Client: Which surface of the target does the binder cover?

Consultant: Mainly the N-terminal tail and adjoining helix of glutathione synthetase from Maricaulaceae, plus a neighboring helix and loops. All structures and binding effects here are computed predictions, not measurements.

Client: The target sequence is: MIDTDTLHLQWALSYPFPRPQTPFIFLDGATWPLMQTQGGFGDWIIDHAKGPMRMASALGEQRLAEFERGAYHAVAAVGSNAAPAQLRRKFRDHLDDVAIPVIQISVPDHVVAYANRIAVYGSIPATLVERPGGSVRVWATLLTERDYAIMNGTEDRGEIYDGVPISPIHVPEAIEKPFEAYACLTGSLPLRVSAFPSEGCGWPVGGQWEAQSAAIRALELDLSVDHFVLENTADPDLRLARDLALSKVR

The starting 63-residue minibinder is: MNKVEVVQKLLQTVFDEGEISKKTQTEILKQQDEDPLDDEEIEKSVEKVSKFIRSKGDKVLEN

The two are predicted to dock like this:
């Protein structure tokens, strides 16, 4: 019989979860490659299973107009928010009417680090941190007003994460909106130990296990990563107590 | 496959497709050749996996 502990452990250690290696659109519950051509949003190309399709054709007049008139928010996705599995879970009540372009940008003077948090699903999540002289290539979601409200709700905006302005480069010309990122209000694990390299927009290799190890050390615990993750997923009160303690470690 | 590899394949399907059918779960579970599962164990395992995946949709999901 399947071992529930193995399910929890493998899920938590898979953060930030698999995603395509190139820009895509999460469209009505499916994920398609997306090419940002010159011109407006309507001219972008979706590499649909039935052949290349203009974004104008795929979205239709009403949904396209939201992007063309600037009725969206451009939000960096440095952790799981660029993963199709995470988008599917967050937008599960709208899978028949959701269109989220997921693009790649570069953010000068920043790095991606692990937050000093333990998420509900046991992972150590990511956050964007200022680092003069650094640069990081990350994902970004384009969220209509409805989808932005949903995403903000899942981030407990104002309490756990807050939106901070960023000034990315290598941004498609169609996007004339300012960008923001979710930043963990309590901070990050020590950068010298926890910052993971991002040489491209991709899943960080080998980082989650190291983030868990760093959290265990910061909490001065004598546990394996496996036991730490399993305890945190099995016992919400213990996880919350550890989360609070982690938020105070310098 | 061993049981860890079976779990990894089940979860990879969820990550790639956003969902996993009971038929697909059964097909993957039958590939456990180290300590193979009988039909009753497969049925109970499908129930556990389905419950686990539903639980991931019920909570606030951070960045």
């Amino acid at each position: 019989m399947i071992d529930t502990d193995t399910l929890h452990l493998q899920w938590a250690l898979s953060y930030p979860f698999p995603r395509p290696q190139t820009p895509f659109i999460f469209l009505d519950g499916a994920t398609w490659p997306l090419m940002q051509t010159q011109g407006g949003f309507g001219d972008w190309i979706i590499d649909h299973a039935k052949g290349p399709m203009r974004m104008a054709s795929a979205l239709g007049e009403q949904r396209l107009a939201e992007f063309e008139r600037g009725a969206y928010h451009a939000v960096a996705a440095v952790g799981s928010n660029a993963a199709p599995a995470q988008l599917r879970r967050k937008f599960r009540d709208h899978l028949d009417d959701v269109a989220i372009p997921v693009i790649q940008i570069s953010v000068p003077d920043h790095v991606v680090a692990y937050a000093n948090r333990i998420a509900v699903y046991g992972s150590i999540p990511a956050t964007l941190v200022e680092r003069p002289g650094g640069s990081v290539r990350v994902w970004a979601t384009l969220l209509t007003e409805r989808d932005y409200a949903i995403m903000n709700g899942t981030e407990d905006r104002g309490e756990i994460y807050d939106g901070v302005p960023i000034s990315p480069i290598h941004v498609p010309e169609a996007i004339e909106k300012p960008f923001e990122a979710y930043a963990c209000l309590t901070g990050s694990l020590p950068l010298r130990v926890s910052a993971f390299p991002s040489e491209g927009c991709g899943w960080p290799v080998g980082g989650q296990w190291e983030a868990q190890s760093a959290a265990i050390r910061a909490l001065e615990l004598d546990l394996s990563v496996d036991h730490f993750v399993l305890e945190n997923t099995a016992d919400p009160d213990l996880r919350l107590a550890r989360d609070l303690a982690l938020s105070k470690v310098r | 496959m061993n049981k860890v590899e079976v779990v990894q394949k089940l979860l990879q399907t969820v990550f790639d497709e956003g969902e996993i059918s009971k038929k697909t779960q059964t097909e993957i579970l039958k590939q456990q050749d180290e300590d193979p599962l009988d039909d009753e164990e497969i049925e109970k395992s499908v129930e556990k996996v389905s419950k686990f995946i539903r639980s991931k949709g019920d909570k606030v999901l951070e960045n």

What about Val60Leu, where the binder's loop valine grazes target Val120 and Thr154?

Consultant: It is predicted to be helpful and becomes the incumbent, the design to beat. Leucine only brushes target Tyr121, so the contacts do not explain the gain.

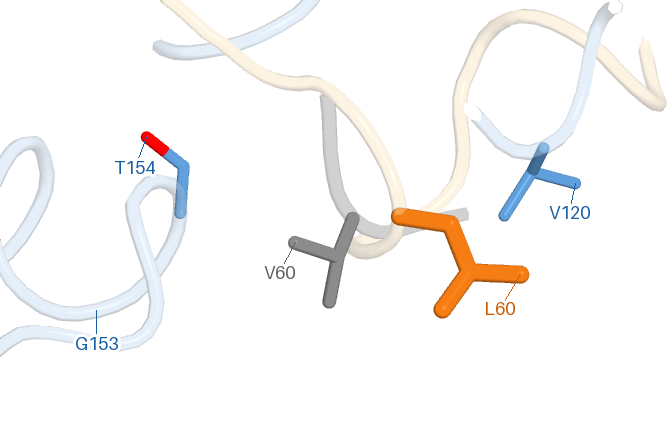
Val60Leu, with the old side chain gray, the new one orange, and target Val120, Gly153 and Thr154 blue. Only one of the repeated predictions is pictured each time, with dashes for its possible hydrogen bonds; the text follows the consensus of the predictions, so the two can differ.

Client: And Glu19Gln? That loop glutamate forms a salt bridge with target Arg88.

Consultant: The calculation strongly disfavors it. Glutamine merely skims target Thr4, the binder shifts, and its Phe15 loses target Pro18. Removing the charge may unseat this arrangement.

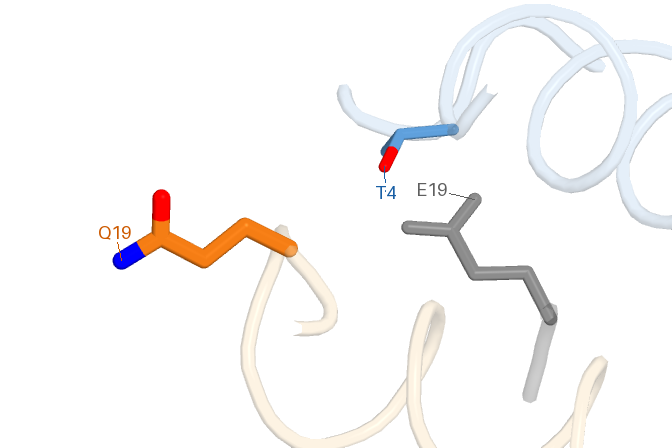
Glu19Gln near target Thr4, with the old binder laid onto the new pose.

Client: How does Leu37Phe + Lys48Thr + Asp58Tyr fare? Loop residue Leu37 touches target Met1, Lys48 in helix 3 touches target Met1 and Ile2, and loop residue Asp58 grazes target Arg92.

Consultant: This variant outperforms in silico and becomes the incumbent. Phe37 covers target Met1 and Ile2, Thr48 makes only glancing contacts, and Tyr58 rests on target Ala85, hydrogen-bonding to its backbone. The binder shifts, trading its Glu19 salt bridge for one between its Lys3 and target Asp3. Added aromatic packing may help, but no single replacement can take the credit.

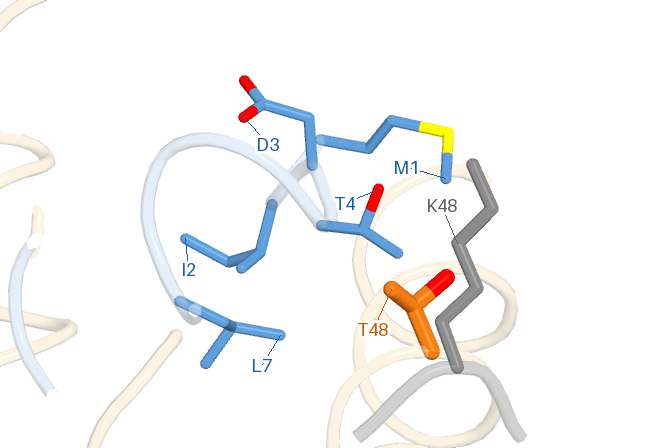
Lys48Thr beside target Met1, Ile2, Asp3, Thr4 and Leu7.

Client: What about Leu11Asn + Asp33Leu + Lys56Gln? Leu11 in helix 1 lies against target Gln10 and Trp11, Lys56 in helix 3 meets that tryptophan too, and loop residue Asp33 has no stable contact.

Consultant: Together they are predicted to be very harmful. Asn11 keeps only target Trp11, Gln56 hydrogen-bonds to it, and Leu33 stays off the interface. The binder's Lys3 salt bridge disappears. Lost nonpolar packing plausibly outweighs the new hydrogen bond.

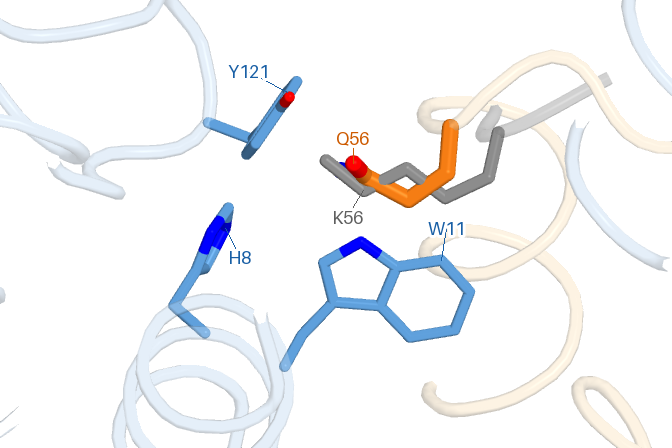
Lys56Gln with target His8, Trp11 and Tyr121.

Client: And Lys56Gln alone, replacing the lysine against target Trp11?

Consultant: It underperforms the incumbent in silico. Glutamine still touches the ring, but lysine's longer hydrocarbon stretch may cover it better.

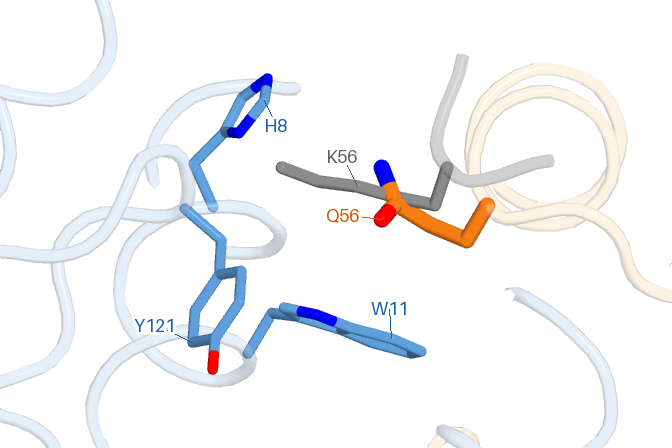
Lys56Gln alone, near target His8, Trp11 and Tyr121.

Client: Consider Leu11Asn + Glu19Gln + Lys56Gln. Leu11 and Lys56 both contact target Trp11, while Glu19 now lacks a steady partner.

Consultant: It is heavily disfavored by the calculation. Asn11, Gln19 and Gln56 hydrogen-bond to target Gln10, Arg88 and Trp11 respectively, while binder Lys3 loses its contacts. These polar bonds apparently cannot substitute for hydrophobic packing.

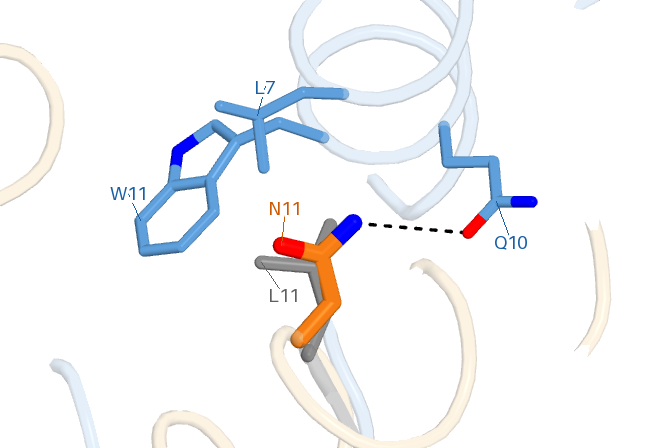
Leu11Asn with target Leu7, Gln10 and Trp11.

Client: What of Leu11Asn + Gln32Glu + Glu34Asp? The leucine sits on target Gln10 and Trp11; the two loop residues make no lasting contact.

Consultant: This variant underperforms badly in silico. Asn11 retains only target Trp11, the loop replacements find no partner, and binder Lys3 again lets go. Losing leucine is the likeliest cause.

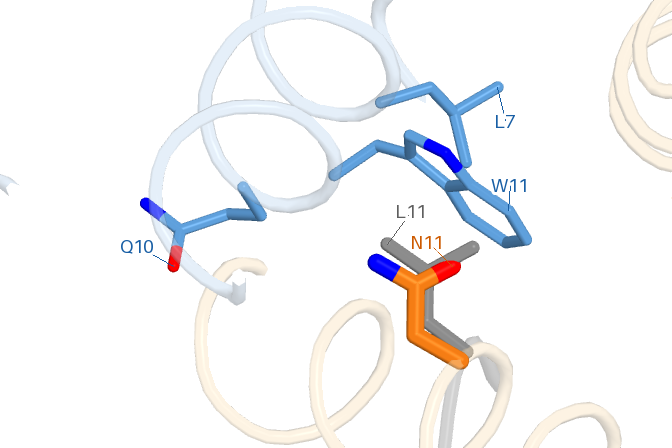
Leu11Asn facing target Leu7, Gln10 and Trp11.

Client: And Glu41Ile + Ser45Arg + Gly57Pro? In helix 3, Glu41 touches target Met1 and Ser45 hydrogen-bonds to the backbone of target Ile2. Loop residue Gly57 skims target Arg89 and Arg92.

Consultant: The set is predicted to be severely harmful. The binder cannot be placed reliably, so new contacts are unknown. Arginine may crowd the target's tail, though proline could also distort the binder's loop.

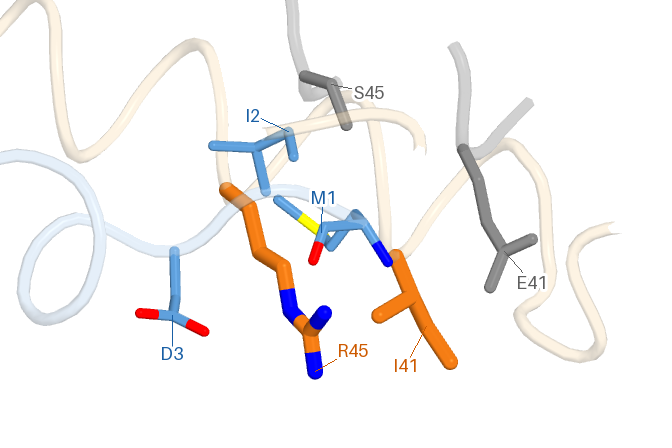
Ser45Arg and Glu41Ile laid onto the earlier pose, near target Met1, Ile2 and Asp3.

Client: How about Glu17Asp + Gly18Asp + Glu41Trp? Glu17, ending helix 1, and the adjoining Gly18 brush target Arg88; Glu41 leans on target Met1.

Consultant: The calculation strongly disfavors it, and no trustworthy arrangement emerges. The turn may need glycine's flexibility, or tryptophan may be too bulky; the causes cannot be separated.

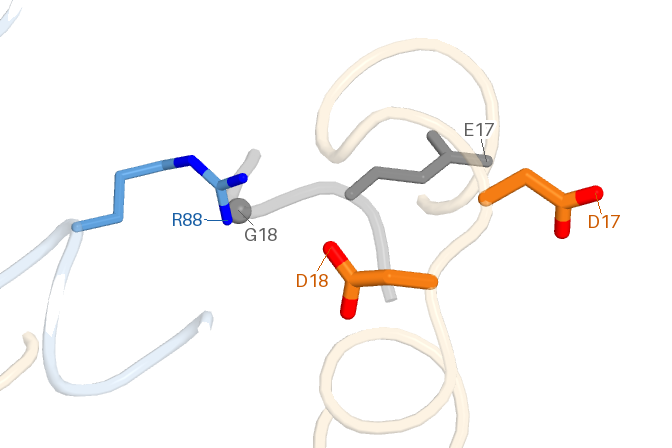
Gly18Asp and Glu17Asp overlaid on the earlier pose, beside target Arg88.

Client: What about Leu11Phe + Lys51Glu + Leu60Val? Leu11 contacts target Gln10 and Trp11; neither Lys51 in helix 3 nor Leu60 now has a steady partner.

Consultant: It is predicted to be harmless but no better, so the incumbent stays. Phe11 keeps both contacts and adds target Leu7, while the other two remain unengaged. Position 11 seems to tolerate another large hydrophobic residue.

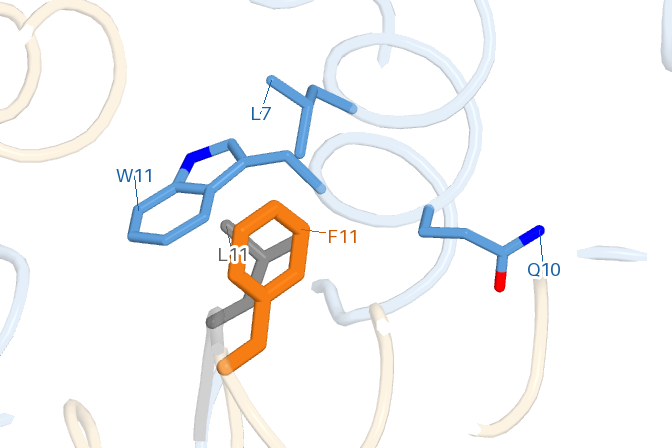
Leu11Phe among target Leu7, Gln10 and Trp11.

Client: And Leu11Asn alone, at that same contact with target Gln10 and Trp11?

Consultant: It underperforms by a wide margin in silico. Asparagine hardly reaches either residue, and the binder shifts. A short polar side chain probably suits this patch poorly, which could explain the earlier combinations containing it.

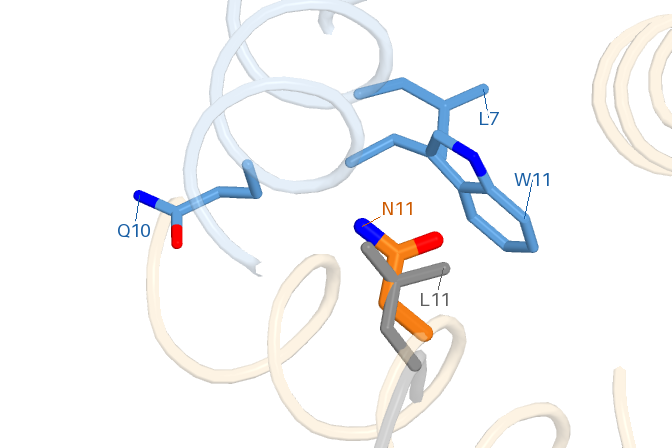
Leu11Asn alone, near target Leu7, Gln10 and Trp11.

Client: What does Ser45Thr do? The serine nestles against target Ile2 and bonds to its backbone.

Consultant: It is predicted to be very harmful, leaving no dependable placement. Threonine keeps a hydroxyl, so its extra methyl may crowd the site or misdirect the hydrogen bond.

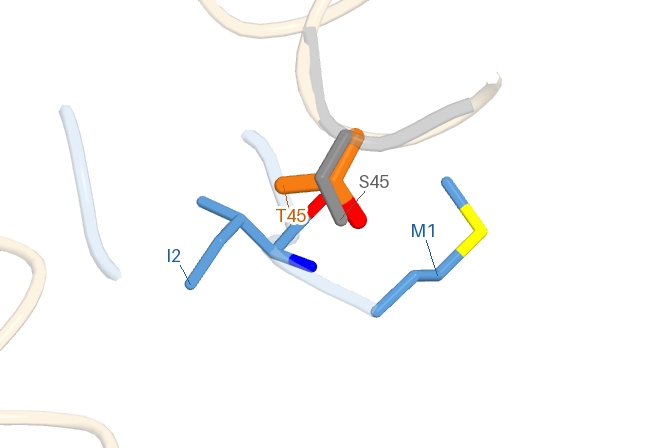
Ser45Thr superimposed on the earlier pose, with target Met1 and Ile2.

Client: And Glu41Asp + Phe52Glu + Lys56Arg, all in helix 3? Glu41 touches target Met1, Phe52 spans target Leu7, His8 and Trp11, and Lys56 shares that tryptophan.

Consultant: This variant is disfavored by the calculation. Asp41 and Arg56 keep their partners. Glu52 hydrogen-bonds to target His8 but loses target Trp11. Putting a charge in place of the aromatic ring is a plausible cause, though not isolated.

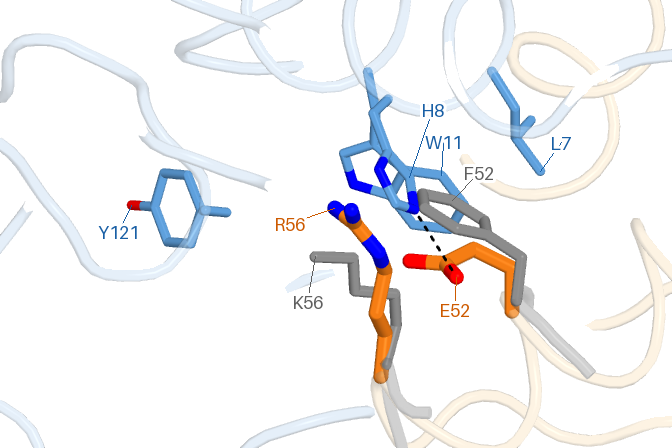
Phe52Glu and Lys56Arg with target Leu7, His8, Trp11 and Tyr121.

Client: How about Val4Tyr, where the helix 1 valine grazes target Gln10?

Consultant: It underperforms in silico. Tyrosine settles against target Thr6, a contact that does not explain the decline.

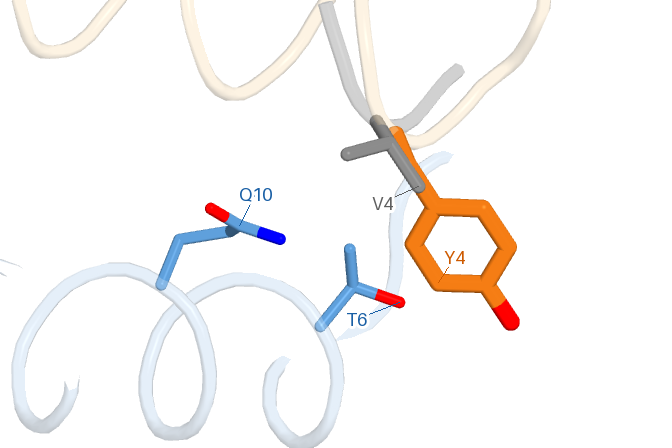
Val4Tyr near target Thr6 and Gln10.

Client: And Ser45Tyr, replacing the serine bonded to target Ile2?

Consultant: The calculation strongly disfavors it, and the binder's position is uncertain. As with threonine and arginine, lack of room is the likely problem.

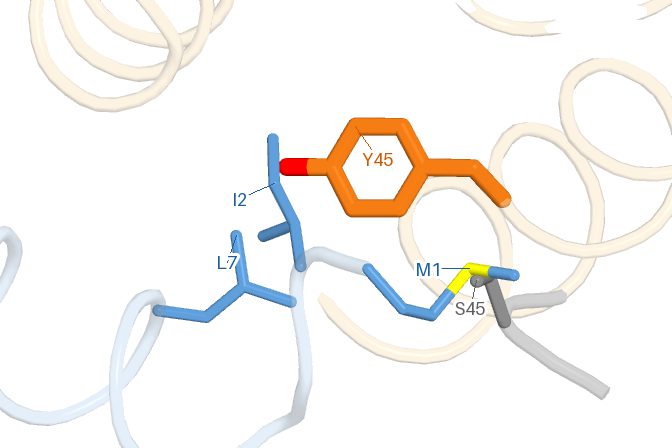
Ser45Tyr laid onto the earlier pose, beside target Met1, Ile2 and Leu7.

Client: Which design is best overall?

Consultant: The one carrying Leu37Phe + Lys48Thr + Asp58Tyr + Val60Leu. It far outperforms the start in silico, with a confidently predicted interface. Its sequence is: MNKVEVVQKLLQTVFDEGEISKKTQTEILKQQDEDPFDDEEIEKSVETVSKFIRSKGYKLLEN

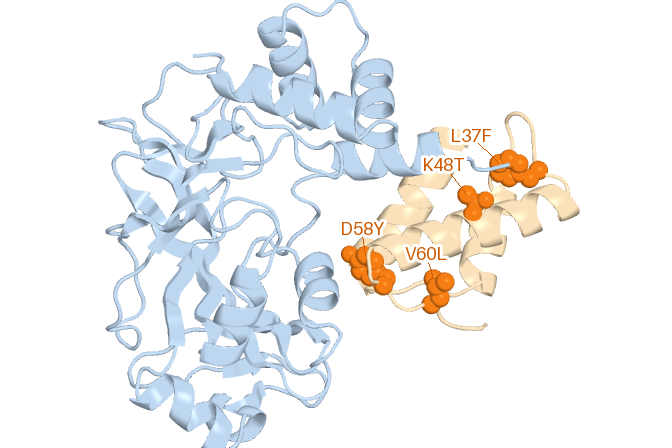
The final complex, target pale blue and binder pale orange, with changed side chains as orange spheres.

Client: What does this target want from a binder?

Consultant: The predictions favor nonpolar cover around target Leu7 and Trp11: a large hydrophobic residue at binder position 11, probably phenylalanine at 52, and lysine over glutamine at 56. Binder Val7, Phe15 and Val49 complete the modelled patch but are never varied.

Along the target's tail, they favor the binder's small Ser45, bonded to the backbone of target Ile2. Binder Phe37, Thr48 and Tyr58 are favored as a group, with the two rings reaching that tail and target Ala85.

They disfavor enlarging Ser45, tyrosine at position 4, and trading hydrophobic contact around target Trp11 for polar side chains, even when these add hydrogen bonds.